Designing a minibinder against an AAA+ ATPase domain-containing protein

How can a small protein hold on to a surface where hydrophobic side chains, charged groups and an exposed stretch of backbone lie side by side? Covering a polar group takes away its water, and the binder has to offer something in return. That was the problem posed by our target, an AAA+ ATPase domain-containing protein, at a site made of helices, loops and a strand.

The target sequence, possibly one domain of the full protein: MGRAISNKNVLTAKFEVADFDGAFLASFGRPELRGAWIIYGGSGCGKTTFVMQVCKYLTRFRRVAYNSLEQGLSLSLQKAWERVGMAEVGNRIILLNKEQLKELRTRLKKKQSPDVIVIDSVHYLRRFNMDQYQTLRDEFPDKLFIFISHEKAGQPKGMMAQNIRYDSEIKIRVEGYKAFVTTRYEVADLGEGGADFVIWEAGAQEYWIDKM

The starting minibinder, 94 residues long: GVYDGVDYDLERYTNGDGERMILISISVEKERKKFLGDEWTEDEDYLLHKRLEEVLMELVPIAEEEYNAKLIAYIEDNGNKMALLYILPSPDDQ

The predicted pose of the binder on its target:
């Protein structure tokens, strides 16, 4: 049963948004760091780099856990982690080795657990369905879950990832070293939210030069 | 080894790219049993985790100096709090 909020409590509730700046403000707006985001894209498109850039930026606001479900603690992941300079943010981010939902939920119930959780990738959560997704969000309403997905035909791969995209507050498609962001937190008159995010300038220029 | 009353392991290995690595590990279960016994409150467990994290963070610069190494990541896996470092190439290796 959801908790009732009185009319007075709604009017006096703190509306905490993250005070993003620069390219992150232009692309994401000023988001609440709760709910669900989805980042999807094909192979070799800059998706992993972008996800790690987002994680590094989010440590300015919250503690982050990166759950490497697909790769685990692979050499490839370690190299990507090193390339973005993640050591600069110290222990404000931790790398998790393939934690399934039961183990992850146990971690998240503890006092001072991470508040931003990256699921890389959603396809590797065993038996993950919409009821479990909704239960996860309901159990941790003040946490942000960032789901990573493969892409098929311009959409997140599979029905589960597509349903998560429909439900997500921020939806991001990565292609050609650019992230194309749809954000609930857009304020168009102020140029906040919705701008394309350039992940790697040289790579994006090379990729897009013949396409546009 | 032992640092500030906390047991830790330090492992050196070579990764798939030929880089020499250091992995420092602290077992949460082992230290919880040592400091808190069989029963604990949520606050006691929180303070233990904070202490283990602080010990790990203090061990990193010591290892960086002793082995000419650099931190890559803090990792948590199977009840262990870990720090991964790589050893910088020596001038003689170049």

Every structure here was predicted, and every outcome came from comparing computed interfaces, with nothing measured. In each round, a script made one replacement in the best design so far, which we will call the incumbent.

1. We began with glutamate in place of Tyr74, on the binder's fourth strand, and the calculation strongly disfavored it. The tyrosine had rested against the target's Gly90 and Asn91, while its backbone hydrogen-bonded to that of the target's Leu95. The variant could not be placed reliably on the target, so there were no new contacts to read. Perhaps the ring had helped to seat the strand. The starting design remained the incumbent.

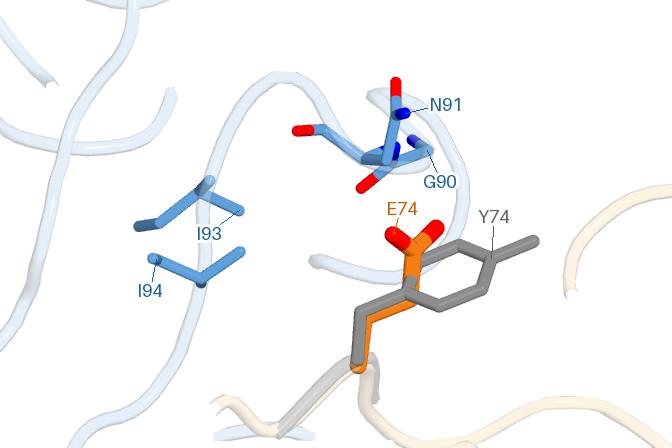
Glutamate (orange) in place of Tyr74 (gray), overlaid on the earlier design's pose, with the target's Gly90, Asn91, Ile93 and Ile94 in blue. In every panel, a dashed line is a polar contact in that particular model; only those that persist from model to model count as bonds in the text.

2. Aspartate in place of Met57, on the binder's second helix, was predicted to improve binding. Methionine had simply leaned on the target's Asn91, whereas aspartate formed a hydrogen bond with it. An asparagine amide can donate hydrogen bonds, so a carboxylate was plausibly the better partner. This design became the incumbent, and Asp57 was carried forward.

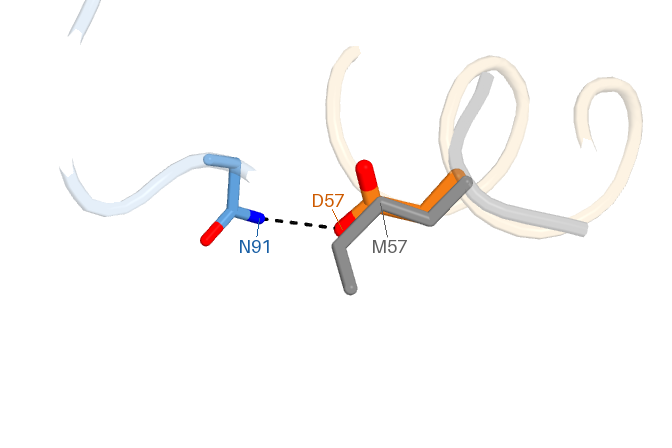
Aspartate in place of Met57, beside the target's Asn91.

3. With aspartate in place of Ser27, on the binder's third strand, the modelled interface was essentially unchanged. Neither residue kept up a contact with the target, so the added charge probably had little to act on. The incumbent stayed.

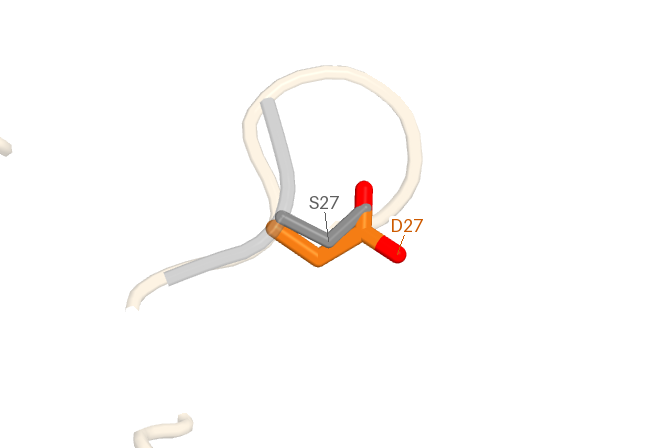
Aspartate in place of Ser27, with no target residue near enough to show.

4. Next came tyrosine in place of Ile75, on the binder's fourth strand, and the modelled interface deteriorated sharply. Isoleucine had nestled against the target's Leu73 and Leu95; tyrosine touched both and reached Asn97 as well. Elsewhere, the binder's Glu76 gained a backbone hydrogen bond to target Asn97 but stopped packing against Ile94 and Arg107. The binder's Leu84 picked up target Leu73, while its Leu71 parted from target Ala87. The larger ring seemed to have shifted the fit, and it was not kept.

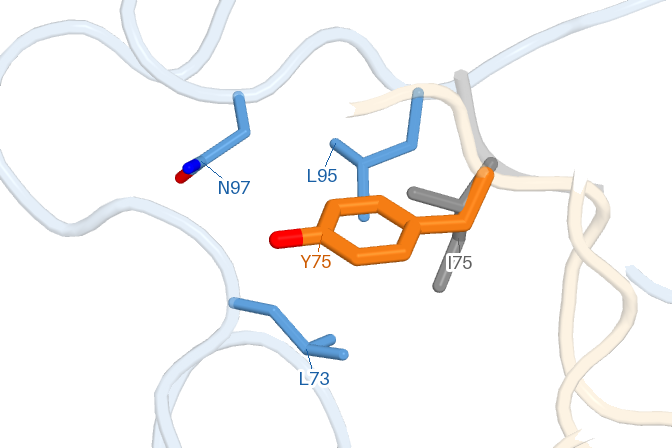
Tyrosine in place of Ile75, with the target's Leu73, Leu95 and Asn97.

5. Tyrosine in place of Asp77, further along that strand, was predicted to diminish binding. Aspartate had both touched the target's Asn97 and hydrogen-bonded to it. Tyrosine preserved only the packing, which suggested that the hydrogen bond had been worth having. The binder kept Asp77.

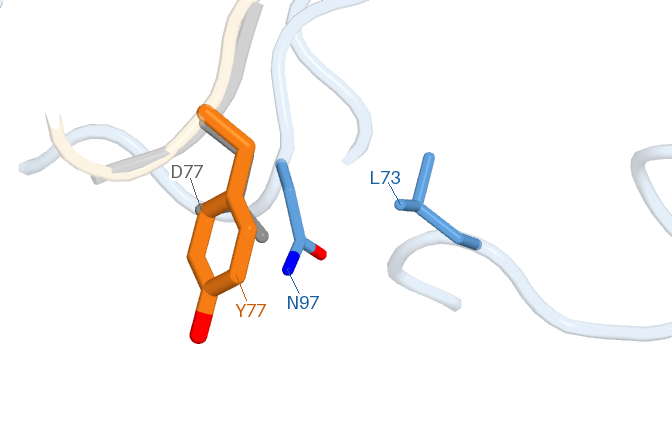
Tyrosine in place of Asp77, near the target's Leu73 and Asn97.

6. A binder with tryptophan in place of Ile75 was far less likely to bind, by the model. Where isoleucine had fitted against the target's Leu73 and Leu95, this variant yielded no trustworthy arrangement of the complex. Tryptophan is amply hydrophobic, so size and shape were the likelier trouble, as with tyrosine. The incumbent stood.

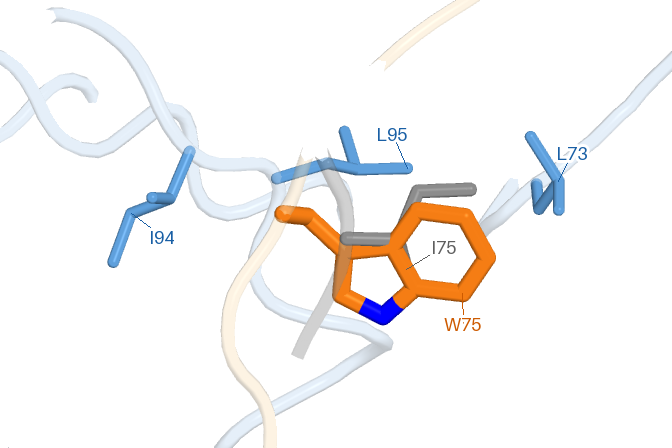
Tryptophan in place of Ile75, with the target's Leu73, Ile94 and Leu95.

7. Lysine in place of Tyr86, on the binder's fifth strand, was favored by the calculation. The tyrosine had only grazed Glu82, on a target helix, but lysine formed a salt bridge with it. A flexible chain ending in a positive charge apparently made better use of that acidic neighbor. The new incumbent carried both Asp57 and Lys86.

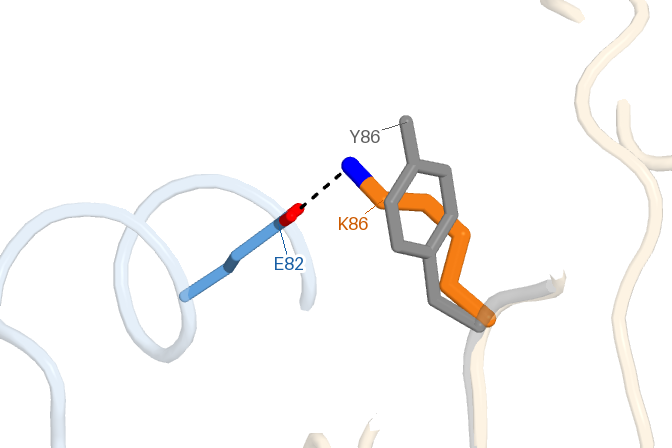
Lysine in place of Tyr86, beside the target's Glu82.

8. This round put tyrosine in place of Met21, on the binder's third strand, and was predicted to impair binding. Methionine had made no lasting contact with the target. Tyrosine brushed the target's Leu75 and Gln78, but the binder's Asp17 lost its packing against that same leucine. A glancing touch may have been poor compensation, and the replacement was dropped.

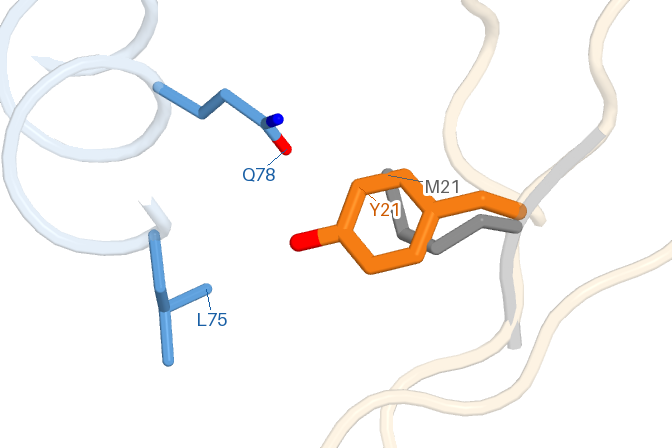
Tyrosine in place of Met21, near the target's Leu75 and Gln78.

9. Aspartate in place of Glu53, on the binder's second helix, left predicted binding about where it was. The side chain became shorter and kept its charge, and neither version steadily engaged the target. The incumbent was retained.

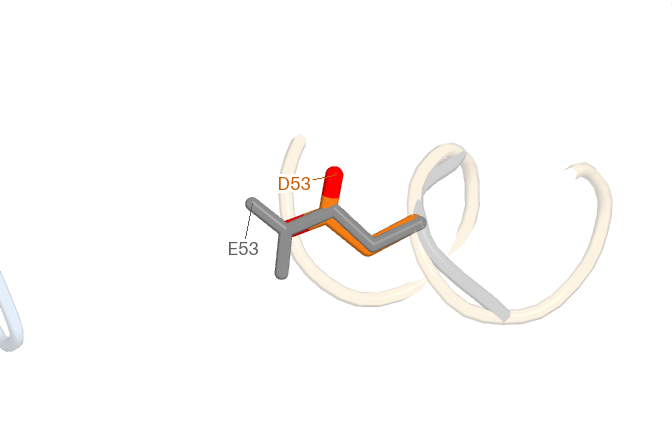
Aspartate in place of Glu53, with no target residue within drawing range.

10. Lysine in place of Asn80, on the binder's fifth strand, was neither favored nor disfavored by the calculation. Like the asparagine before it, this lysine found no consistent partner on the target, which presumably explained the indifference. It was not carried forward.

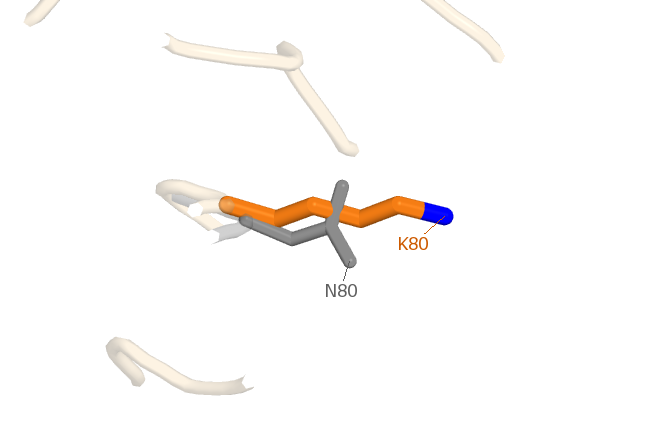
Lysine in place of Asn80, with no target residue close enough to appear.

11. With lysine in place of Glu76, on the binder's fourth strand, predicted binding was greatly diminished. Glutamate had lain against the target's Ile94 and Arg107 and formed a salt bridge with the arginine, while its backbone paired with target Leu95 and Asn97. The model could not settle on a position for the variant. Repulsion between lysine and the arginine was a reasonable explanation, though only an inference. Glu76 stayed in the binder.

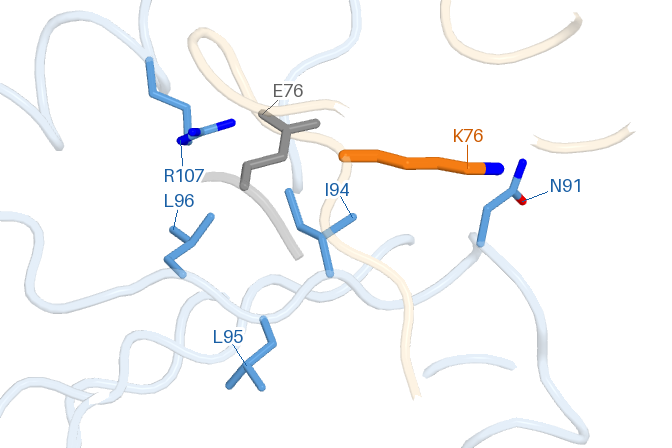
Lysine in place of Glu76, overlaid on the earlier design's pose, with the target's Asn91, Ile94, Leu95, Leu96 and Arg107.

12. Glutamate in place of Lys86 made the design less likely to bind, by the model. The salt bridge to the target's Glu82 gave way to two neighboring negative charges, and the binder's Leu71 lost touch with target Ala87. Together with round 7, this pointed to a preference for positive charge here. The incumbent kept its lysine.

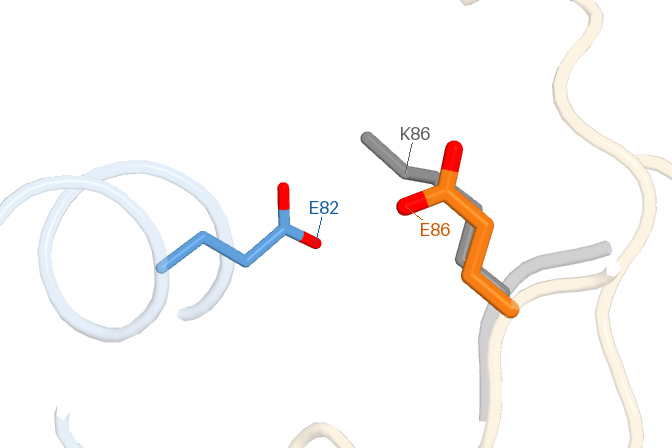
Glutamate in place of Lys86, beside the target's Glu82.

13. Aspartate in place of Glu29, on the binder's first helix, made no appreciable difference to the modelled interface. Neither acid held a stable contact with the target, so shortening the side chain seemed to cost nothing and gain nothing. The incumbent was unchanged.

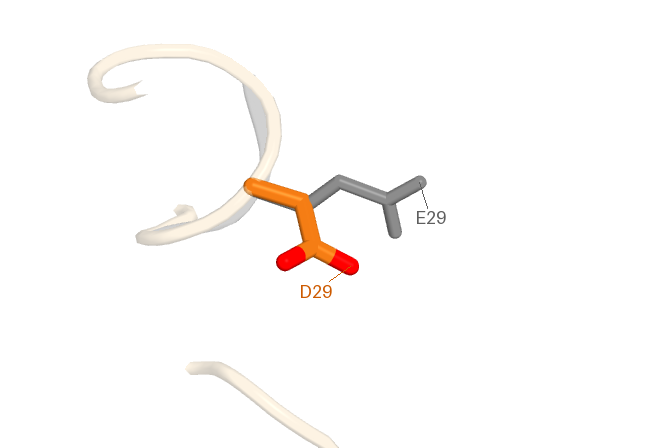
Aspartate in place of Glu29, with no target residue nearby to draw.

14. Phenylalanine in place of Ala73, on the binder's fourth strand, was disfavored by the calculation. Alanine had sat against the target's Trp81, and the ring reached Gln78 and Leu95 too. The binder's Glu19 gained a hydrogen bond to target Gln78, but its Asn15, Leu71 and Leu84 lost their respective contacts with target Leu75, Ala87 and Gln78. Its Lys86 also came close to the target's like-charged Lys79. Local bulk apparently disturbed the wider fit, so alanine remained.

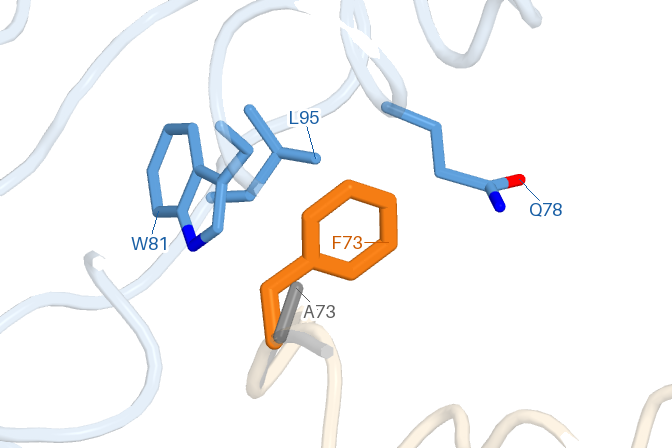
Phenylalanine in place of Ala73, with the target's Gln78, Trp81 and Leu95.

15. Arginine in place of Ile75 was predicted to impair binding severely. It lay against the target's Leu73 and Leu95 just as isoleucine had, so the contacts alone did not explain the result. Holding a charge against leucines may have been costly, and arginine, like both aromatic replacements here, was larger than isoleucine. It was not adopted.

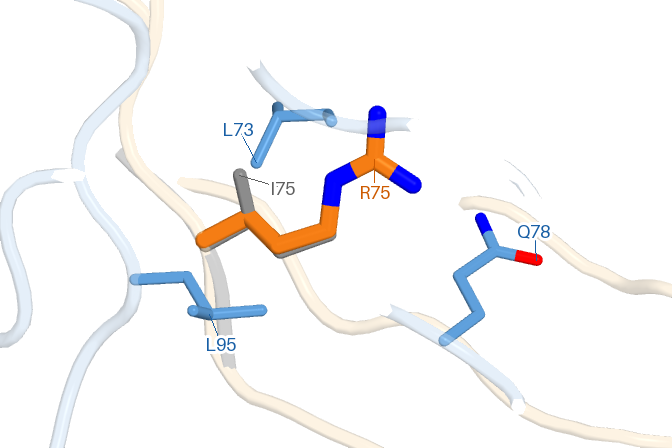
Arginine in place of Ile75, with the target's Leu73, Gln78 and Leu95.

The best design overall had aspartate in place of Met57 and lysine in place of Tyr86. By the model, it was far more likely to bind than the starting design, and its interface was predicted with confidence.

Its sequence: GVYDGVDYDLERYTNGDGERMILISISVEKERKKFLGDEWTEDEDYLLHKRLEEVLDELVPIAEEEYNAKLIAYIEDNGNKMALLKILPSPDDQ

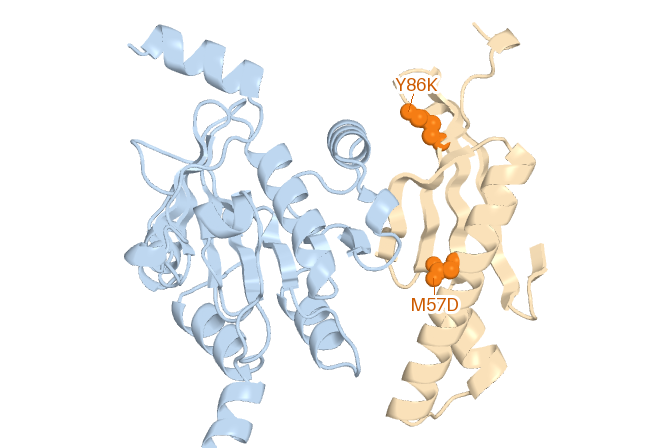
The final complex, with the target in pale blue, the binder in pale orange and the binder's changed side chains, Asp57 and Lys86, as orange spheres.

So what did this target want? The predictions favored a binder whose fourth strand paired, backbone to backbone, with the target's Leu95 and Asn97. Along that binder strand they preferred a small Ala73 against target Trp81, an aromatic Tyr74 over target Gly90 and Asn91, and a compact, hydrophobic Ile75 against target Leu73 and Leu95.

Around that core they favored matched polar partners: the binder's acidic Glu76 for target Arg107, its basic Lys86 for target Glu82, and its hydrogen-bonding Asp57 and Asp77 for target Asn91 and Asn97, respectively. Replacements that stayed out of contact mattered little. What the predictions argued against, in the binder, was extra bulk at positions 21, 73 and 75, trading the ring at 74 for an acid, giving up the hydrogen bond at 77, and facing a target charge with its like at 76 or 86.